# Reworking a minibinder against a Streptomyces acetyltransferase

The starting design is a 68-residue minibinder that lays its second and third helices against a GNAT family N-acetyltransferase from Streptomyces. All structures and binding outcomes here are computed predictions, not experimental measurements.

Target: MGMSVIVAAAQESDAEQIFRLQYLCFQSEAERYGNYRIEALVEPLDSVRASVGRDCVFVARLGDEVVGAVTGRVGEDGTARIGKLCVHPRLQRHGLGARLLLAVERALTTERGASLLRLHTGHRSDLNLRLYRRAGYAAVGDTTVDGVQQIVLEKAAPTGQEYAASA

Starting binder: MDEVEKYFAYLLRKYSDPEDIVIKFQEKFADDEDYEEIVVRFHRLLNEYKRFLAEGGSLEEFLEYLKR

Predicted structure:
Amino acid sequence: MGMSVIVAAAQESDAEQIFRLQYLCFQSEAERYGNYRIEALVEPLDSVRASVGRDCVFVARLGDEVVGAVTGRVGEDGTARIGKLCVHPRLQRHGLGARLLLAVERALTTERGASLLRLHTGHRSDLNLRLYRRAGYAAVGDTTVDGVQQIVLEKAAPTGQEYAASA
Amino acid sequence: MDEVEKYFAYLLRKYSDPEDIVIKFQEKFADDEDYEEIVVRFHRLLNEYKRFLAEGGSLEEFLEYLKR
């Protein structure tokens, strides 16, 4: 209660906590959709560790505990793909998802040169859909992965003024 | 039981924390050419086990169920 949550770029030492949080958050989603091929469940710990060194990875920390995470990568076409957004169930509905999303978007656009931000989510993920719409993402299509329908959402890279107003 | 199920059973006996089980299982099969299929199967088995426990089952009862 007296501690605040801090959003920051992930350190390599965060990798195991990120892995454990991803399992916690995504195994219930996998059950809901019947899809255990989700990257966050399939990737081994060493892949998470490599991702922290390679990709734009942000965490939310409560003291020493990682309670949220997000990953983004910019492809050769200038499109950033954001995924593996998760917040510990006990801290959901406290705005951490939005804070994580804003942090990774800023890094992808200002440091990695992204011109377009893209993500996808399952059609039953009302919390994620509301989060993404409030963050300015708009649905641009659907895709199906292993029989599970996913909604694809996009946003043009925000300007510096948009980030300053949100900070 | 095949090799995947035997190793899963071994981990269930050794570890109580599901995340420890996941880490060790994925390390074991990380270089296997069928890794993704093995890991998908593993997650289904682990979820079945957790439901089994929630319904009052025991580890040994679950392991007998797997042998059928």
């Amino acid at each position: 209660m007296g501690m605040s949550v801090i959003v920051a770029a992930a350190q390599e030492s965060d990798a195991e906590q990120i892995f454990r949080l991803q399992y916690l958050c995504f195994q219930s989603e996998a059950e809901r959709y019947g899809n255990y091929r989700i990257e966050a469940l399939v990737e081994p710990l060493d892949s998470v560790r490599a991702s922290v060194g390679r990709d734009c990875v942000f965490v939310a920390r409560l003291g020493d505990e990682v309670v949220g995470a997000v990953t983004g990568r910019v492809g050769e076409d200038g499109t950033a793909r954001i995924g593996k957004l998760c917040v510990h169930p006990r801290l959901q509905r406290h705005g951490l998802g939005a804070r994580l999303l804003l942090a990774v978007e800023r890094a992808l656009t200002t440091e990695r040169g992204a011109s377009l931000l893209r993500l996808h989510t399952g059609h039953r993920s009302d919390l994620n859909l509301r989060l993404y719409r409030r963050a300015g993402y708009a649905a641009v299509g659907d895709t199906t992965v292993d029989g599970v329908q996913q909604i694809v959402l996009e946003k043009a890279a925000p300007t510096g003024q948009e980030y300053a107003a949100s900070a | 039981m095949d090799e995947v199920e035997k190793y899963f059973a071994y981990l269930l006996r050794k570890y109580s924390d599901p995340e420890d089980i996941v880490i060790k299982f994925q390390e074991k099969f990380a270089d296997d050419e069928d890794y993704e299929e093995i890991v998908v199967r593993f997650h289904r088995l682990l979820n079945e086990y957790k439901r089994f426990l929630a319904e009052g089952g025991s580890l040994e009862e679950f392991l007998e169920y797997l042998k059928r």

On the binder's second helix, V22, I23 and Q26 surround target F19, while binder D20 and the nearby loop residue D17 form salt bridges with target R20. The third helix follows a target loop: binder Y35 and H43 hydrogen-bond to the backbone of target V42 and L41, and binder E36 and E37 pair with target R37. Farther along, binder N47 and R51 hold target E31.

## What happens with D17A + Y35F?

The pair scores far below the starting design. Alanine in the binder's loop cannot keep the salt bridge to target R20. Phenylalanine lacks the hydroxyl of binder Y35, so the hydrogen bond to the target's V42 backbone goes, and the ring only grazes that residue. Either loss could account for the drop.

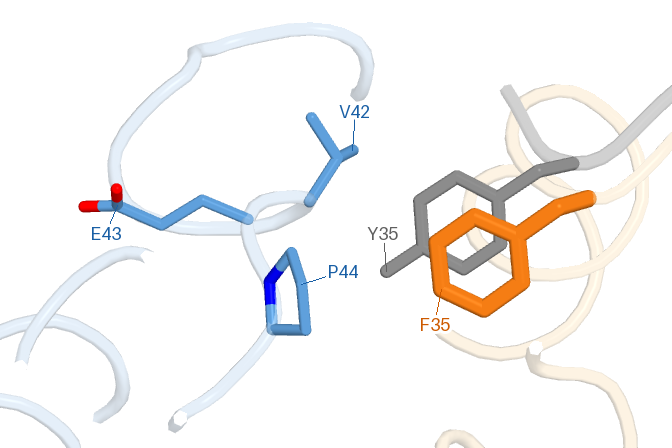
Y35F beside target V42, E43 and P44, with the old side chain in gray, the new one in orange and target residues in blue. In every panel, a dashed line is a polar contact in that particular model; the discussion ignores those that don't recur across predictions.

## How does Q26M + Y35H fare?

It is strongly disfavored by the calculation. Binder Q26 and Y35 bond to the target backbone at L41 and V42. Methionine has no amide to offer and histidine is shorter than tyrosine, so both bonds may be at risk, but the variant cannot be placed reliably enough to tell.

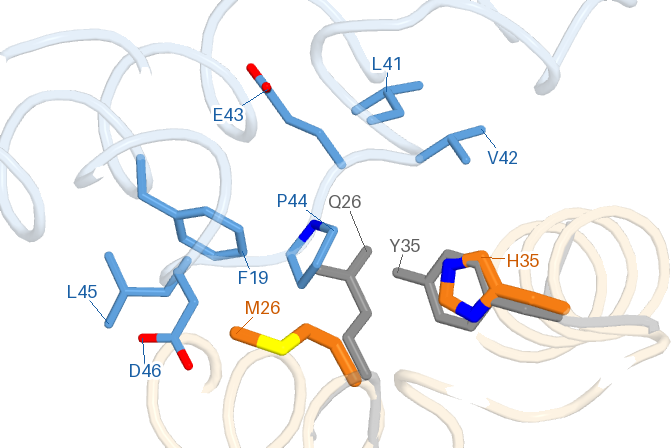
Q26M + Y35H laid onto the earlier pose, near target F19 and L41 through D46.

## What comes of V22I + H43I?

These swaps are predicted to diminish binding. Binder I22 touches target F19 and Y23, as valine does. On the third helix, binder I43 stays against target Y36 and L41 but gives up histidine's contact with target Y23 and its bond to the L41 backbone. A purely nonpolar side chain cannot make that bond, which may be the cost.

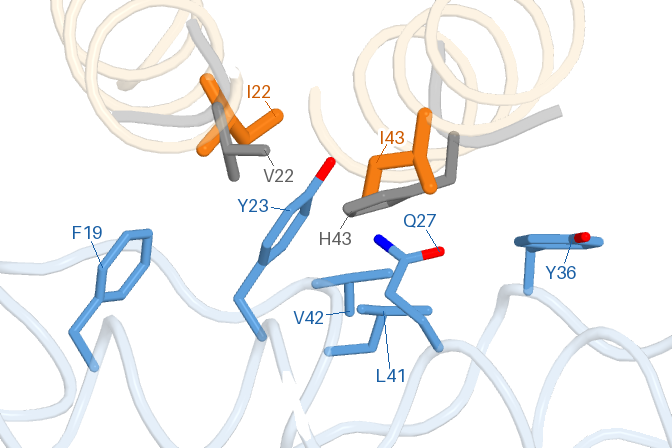
V22I + H43I among target F19, Y23, Y36, L41 and V42.

## Where does E19Q + E36H land?

It scores far below the starting design, which remains the working design. Binder E19 lies against target R20 and Y23, and binder E36 pairs with target R37. Both swaps remove a negative charge, but with no dependable pose for the variant, contacts cannot explain the result.

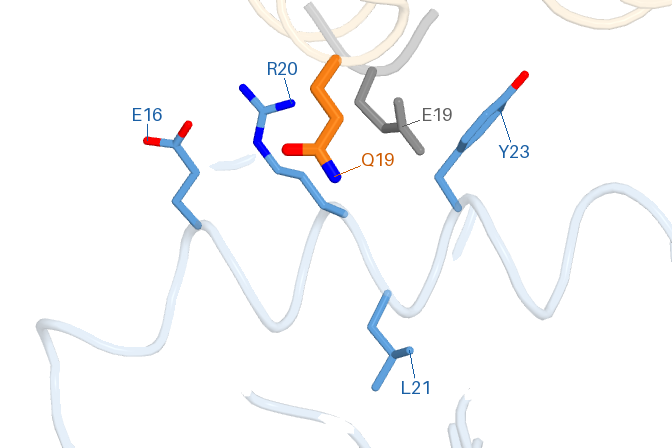
E19Q laid onto the earlier pose, near target E16, R20, L21 and Y23.

## What does E36K + L46M do?

The calculation disfavors it. Lysine trades the salt bridge with target R37 for a like charge beside it and a contact with target V42. Farther down the third helix, methionine loses leucine's hold on target Y23. The whole binder shifts and its D17 parts from target R20, so the damage is hard to assign.

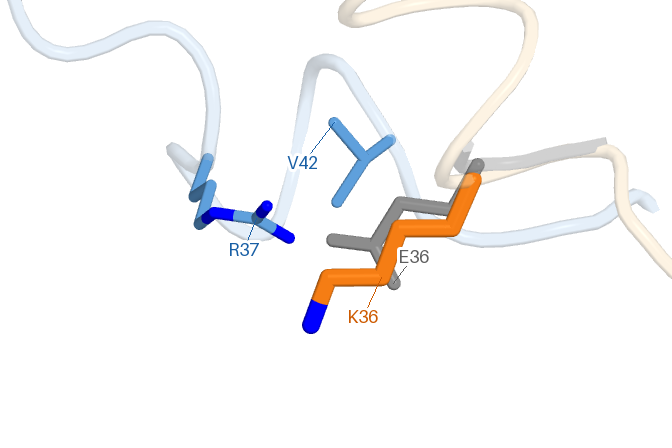
E36K near target R37 and V42, with the old binder laid onto the new pose.

## How about E19L + N47F?

This variant scores far below the working design. Binder L19 keeps glutamate's neighbors, target R20 and Y23. Binder F47, however, replaces hydrogen bonds to target E31 and Y36 with a nonpolar ring against the charged E31, a plausible source of the penalty.

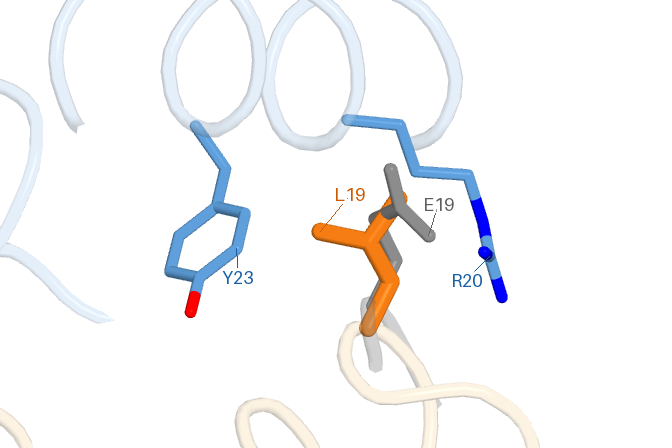
E19L beside target R20 and Y23.

## What follows from E19V + I23L?

Predicted binding is essentially unchanged, and neither swap is kept. On the second helix, valine adds target F19 to the contacts with R20 and Y23, while leucine keeps target F19 and exchanges E16 for L45. Both swaps may be neutral, or their effects may cancel.

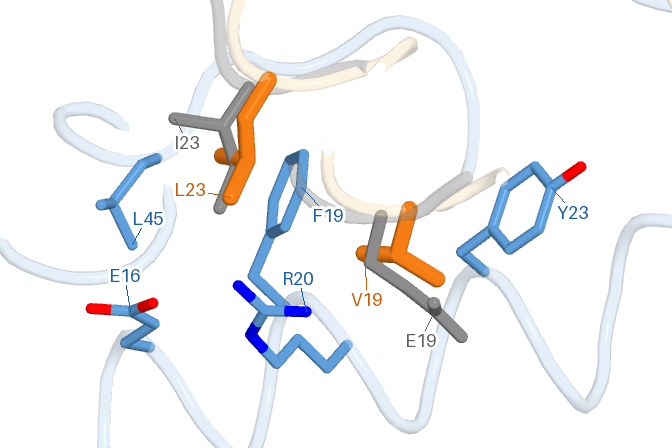
E19V + I23L among target E16, F19, R20, Y23 and L45.

## How does E19Y + Q26I compare?

It is predicted to diminish binding sharply, and no trustworthy pose emerges. Tyrosine adds bulk where binder E19 meets target R20 and Y23, and isoleucine lacks the amide that links binder Q26 to the target's L41 backbone. Crowding and a missing bond are possibilities only.

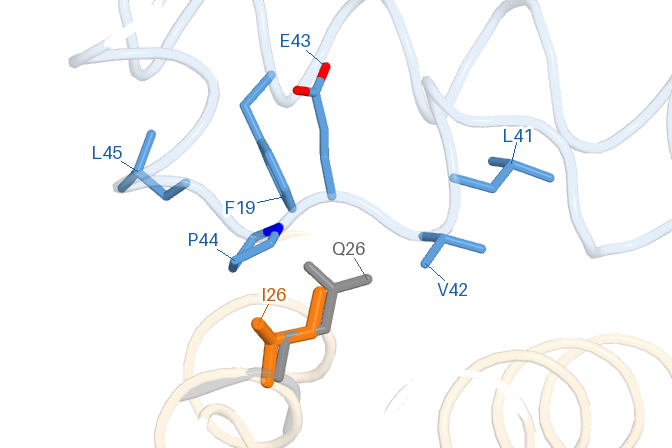
Q26I laid onto the earlier pose, near target F19 and L41 through L45.

## What happens with E36Q + R51F?

The pair scores below the working design. Salt bridges vanish at both ends of the third helix: binder Q36 leaves target R37 for V42, and binder F51 loses target E31 without finding another partner. The binder also shifts, suggesting that these charges help set its position.

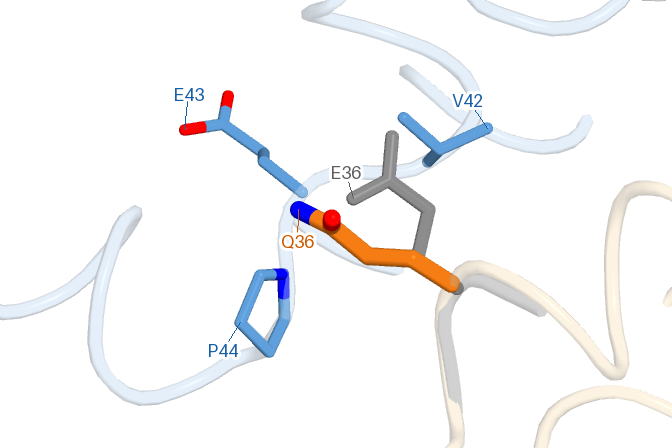
E36Q near target V42, E43 and P44, with the old binder laid onto the new pose.

## Where does E19V + K50R land?

It scores above the working design and replaces it. Binder V19 again adds target F19 to its contacts, a reasonable match of a small nonpolar side chain with an aromatic ring. On the third helix, binder R50 hydrogen-bonds to target Q27, where lysine bonds to target Y23. Since E19V brings no gain alongside I23L, arginine may be contributing, but neither swap is tested alone.

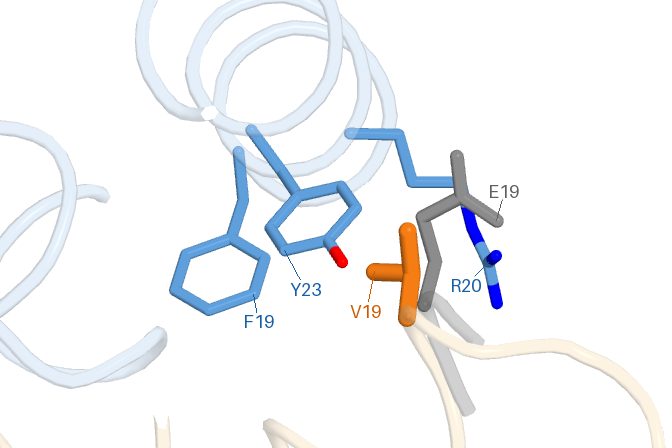
E19V against target F19, R20 and Y23.

## What comes of V19E + V39I?

The calculation disfavors it relative to the new working design. Binder I39 sits more firmly against target V42 than valine does, but restoring glutamate at binder position 19 gives up target F19. Binder Q26 also loses its bonds to the target backbone. This fits a preference for valine at 19 without proving it.

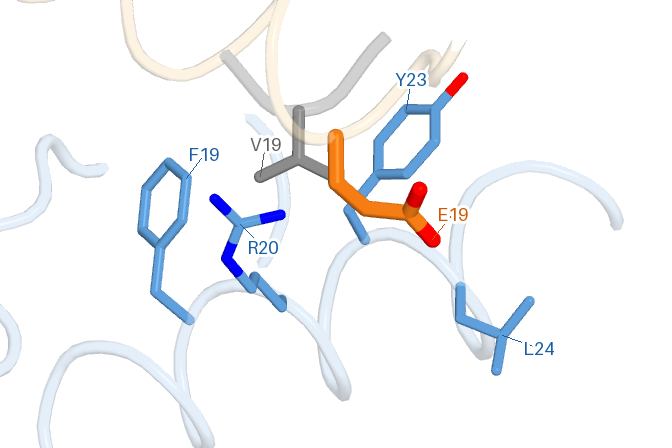
V19E beside target F19, R20, Y23 and L24.

## How does Y35H + E36D fare?

Predicted binding falls steeply. Both neighbors on the third helix become shorter, and neither keeps a lasting contact: the bond to target V42 and the salt bridge to target R37 disappear. Aspartate preserves the charge, so reach seems to matter here.

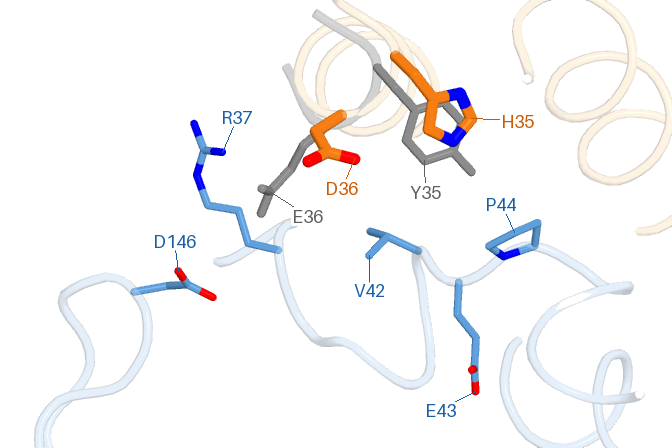
Y35H + E36D near target R37, V42, E43, P44 and D146.

## What does I23Y + E36Y do?

It scores below the working design. The tyrosine at binder position 23 touches target L45 instead of F19, and the one at 36 exchanges the salt bridge with target R37 for contact with V42. The new contacts apparently do not repay those lost, which include binder Q26's bond to target L41.

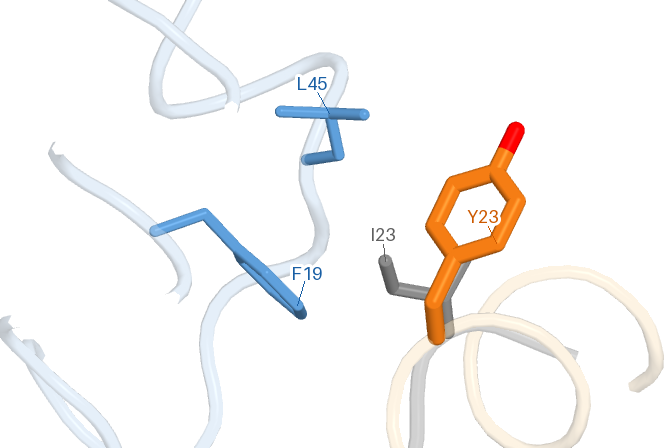
I23Y beside target F19 and L45.

## How about I23W + E36Y?

This pair is also disfavored by the calculation. Tryptophan keeps isoleucine's partner, target F19, and spreads across E16, R20 and L45, while the new tyrosine again leaves target R37 for V42. Binder Q26 loses its hold on target V42 and P44. Broader contact at one position evidently need not improve the whole interface.

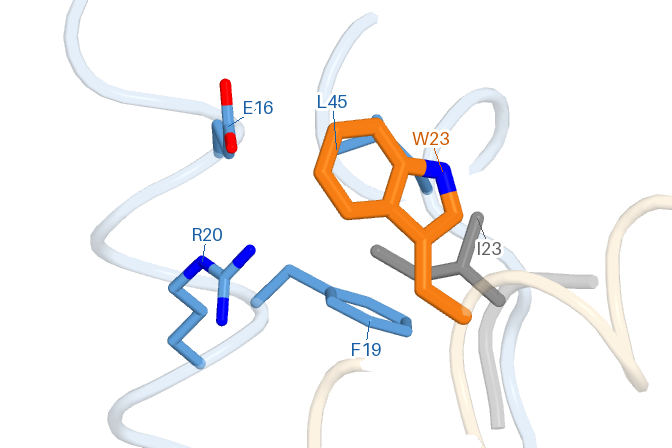
I23W among target E16, F19, R20 and L45.

## What follows from I21V + E36K?

The pair is predicted to boost binding, and both swaps join the working design. Position 21, on the binder's second helix, has no persistent target contact before or after. Binder K36 gives up the salt bridge to target R37 but forms one with target D146, while resting against R37 and V42.

That new pairing plausibly outweighs the repulsion from R37. It is absent from the disfavored E36K + L46M variant, where the binder shifts, so lysine's value seems to depend on context. An indirect contribution from I21V remains possible.

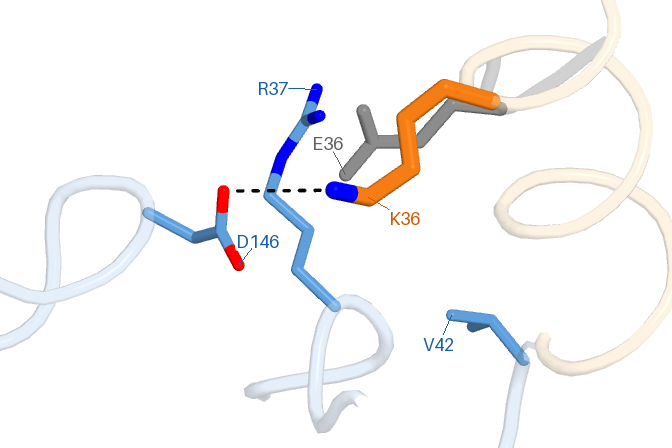
E36K with target R37, V42 and D146.

## How does Y35A + K36E compare?

It scores far below the updated working design. Alanine loses tyrosine's bond to target V42 and its contact with P44. Glutamate forfeits the bridge to target D146 and only brushes R37, leaving the start of the third helix with little grip.

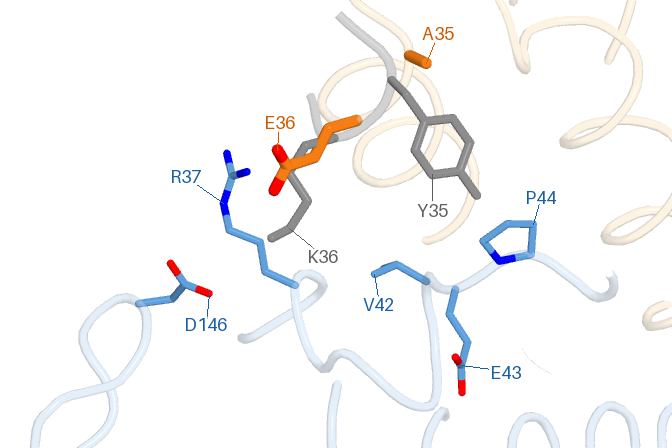
Y35A + K36E near target R37, V42, E43, P44 and D146.

## What happens with D20E + V40E?

The calculation strongly disfavors it. On the binder's second helix, the longer E20 loses the salt bridge to target R20 and approaches the like-charged target E16. Binder E40 keeps valine's contacts with target Y36 and R37 and adds a salt bridge to R37, which does not rescue the pair.

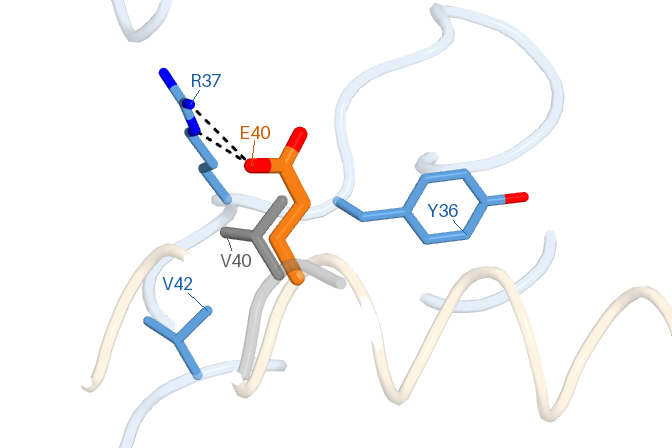
V40E beside target Y36, R37 and V42.

## The final design: E19V + I21V + E36K + K50R

The best design overall carries these four swaps, scores far above the start and has a confidently predicted interface.

Final binder: MDEVEKYFAYLLRKYSDPVDVVIKFQEKFADDEDYKEIVVRFHRLLNEYRRFLAEGGSLEEFLEYLKR

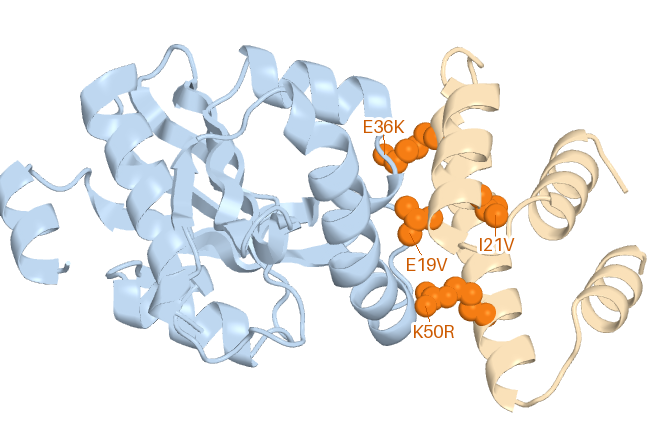
The final complex, with the target in pale blue, the binder in pale orange and the side chains that differ from the start as orange spheres.

## What this target wants from a binder

The predictions favor side chains that can hydrogen-bond to the target's backbone from L41 to E43, a job done by binder Q26, Y35 and H43. Every variant that replaces one of them scores lower, and far lower whenever Y35 or Q26 goes, though the swaps always come in pairs.

Around target F19 and Y23, the calculation favors modest nonpolar side chains, as in binder V19, V22 and I23. Binder V39 and V40 similarly cover target V42 and Y36.

Polar partners complete the favored interface: binder D17 and D20 with target R20, binder E37 with target R37, binder R51 with target E31, and binder R50 with target Y23 and Q27. Lysine at binder position 36 is favored in the setting where it reaches target D146.

The predictions argue against shortening binder Y35 or removing its hydroxyl, putting nonpolar residues in place of binder Q26, H43, N47 or R51, placing large rings at binder positions 23 and 36 together, and moving an acidic side chain toward target E16.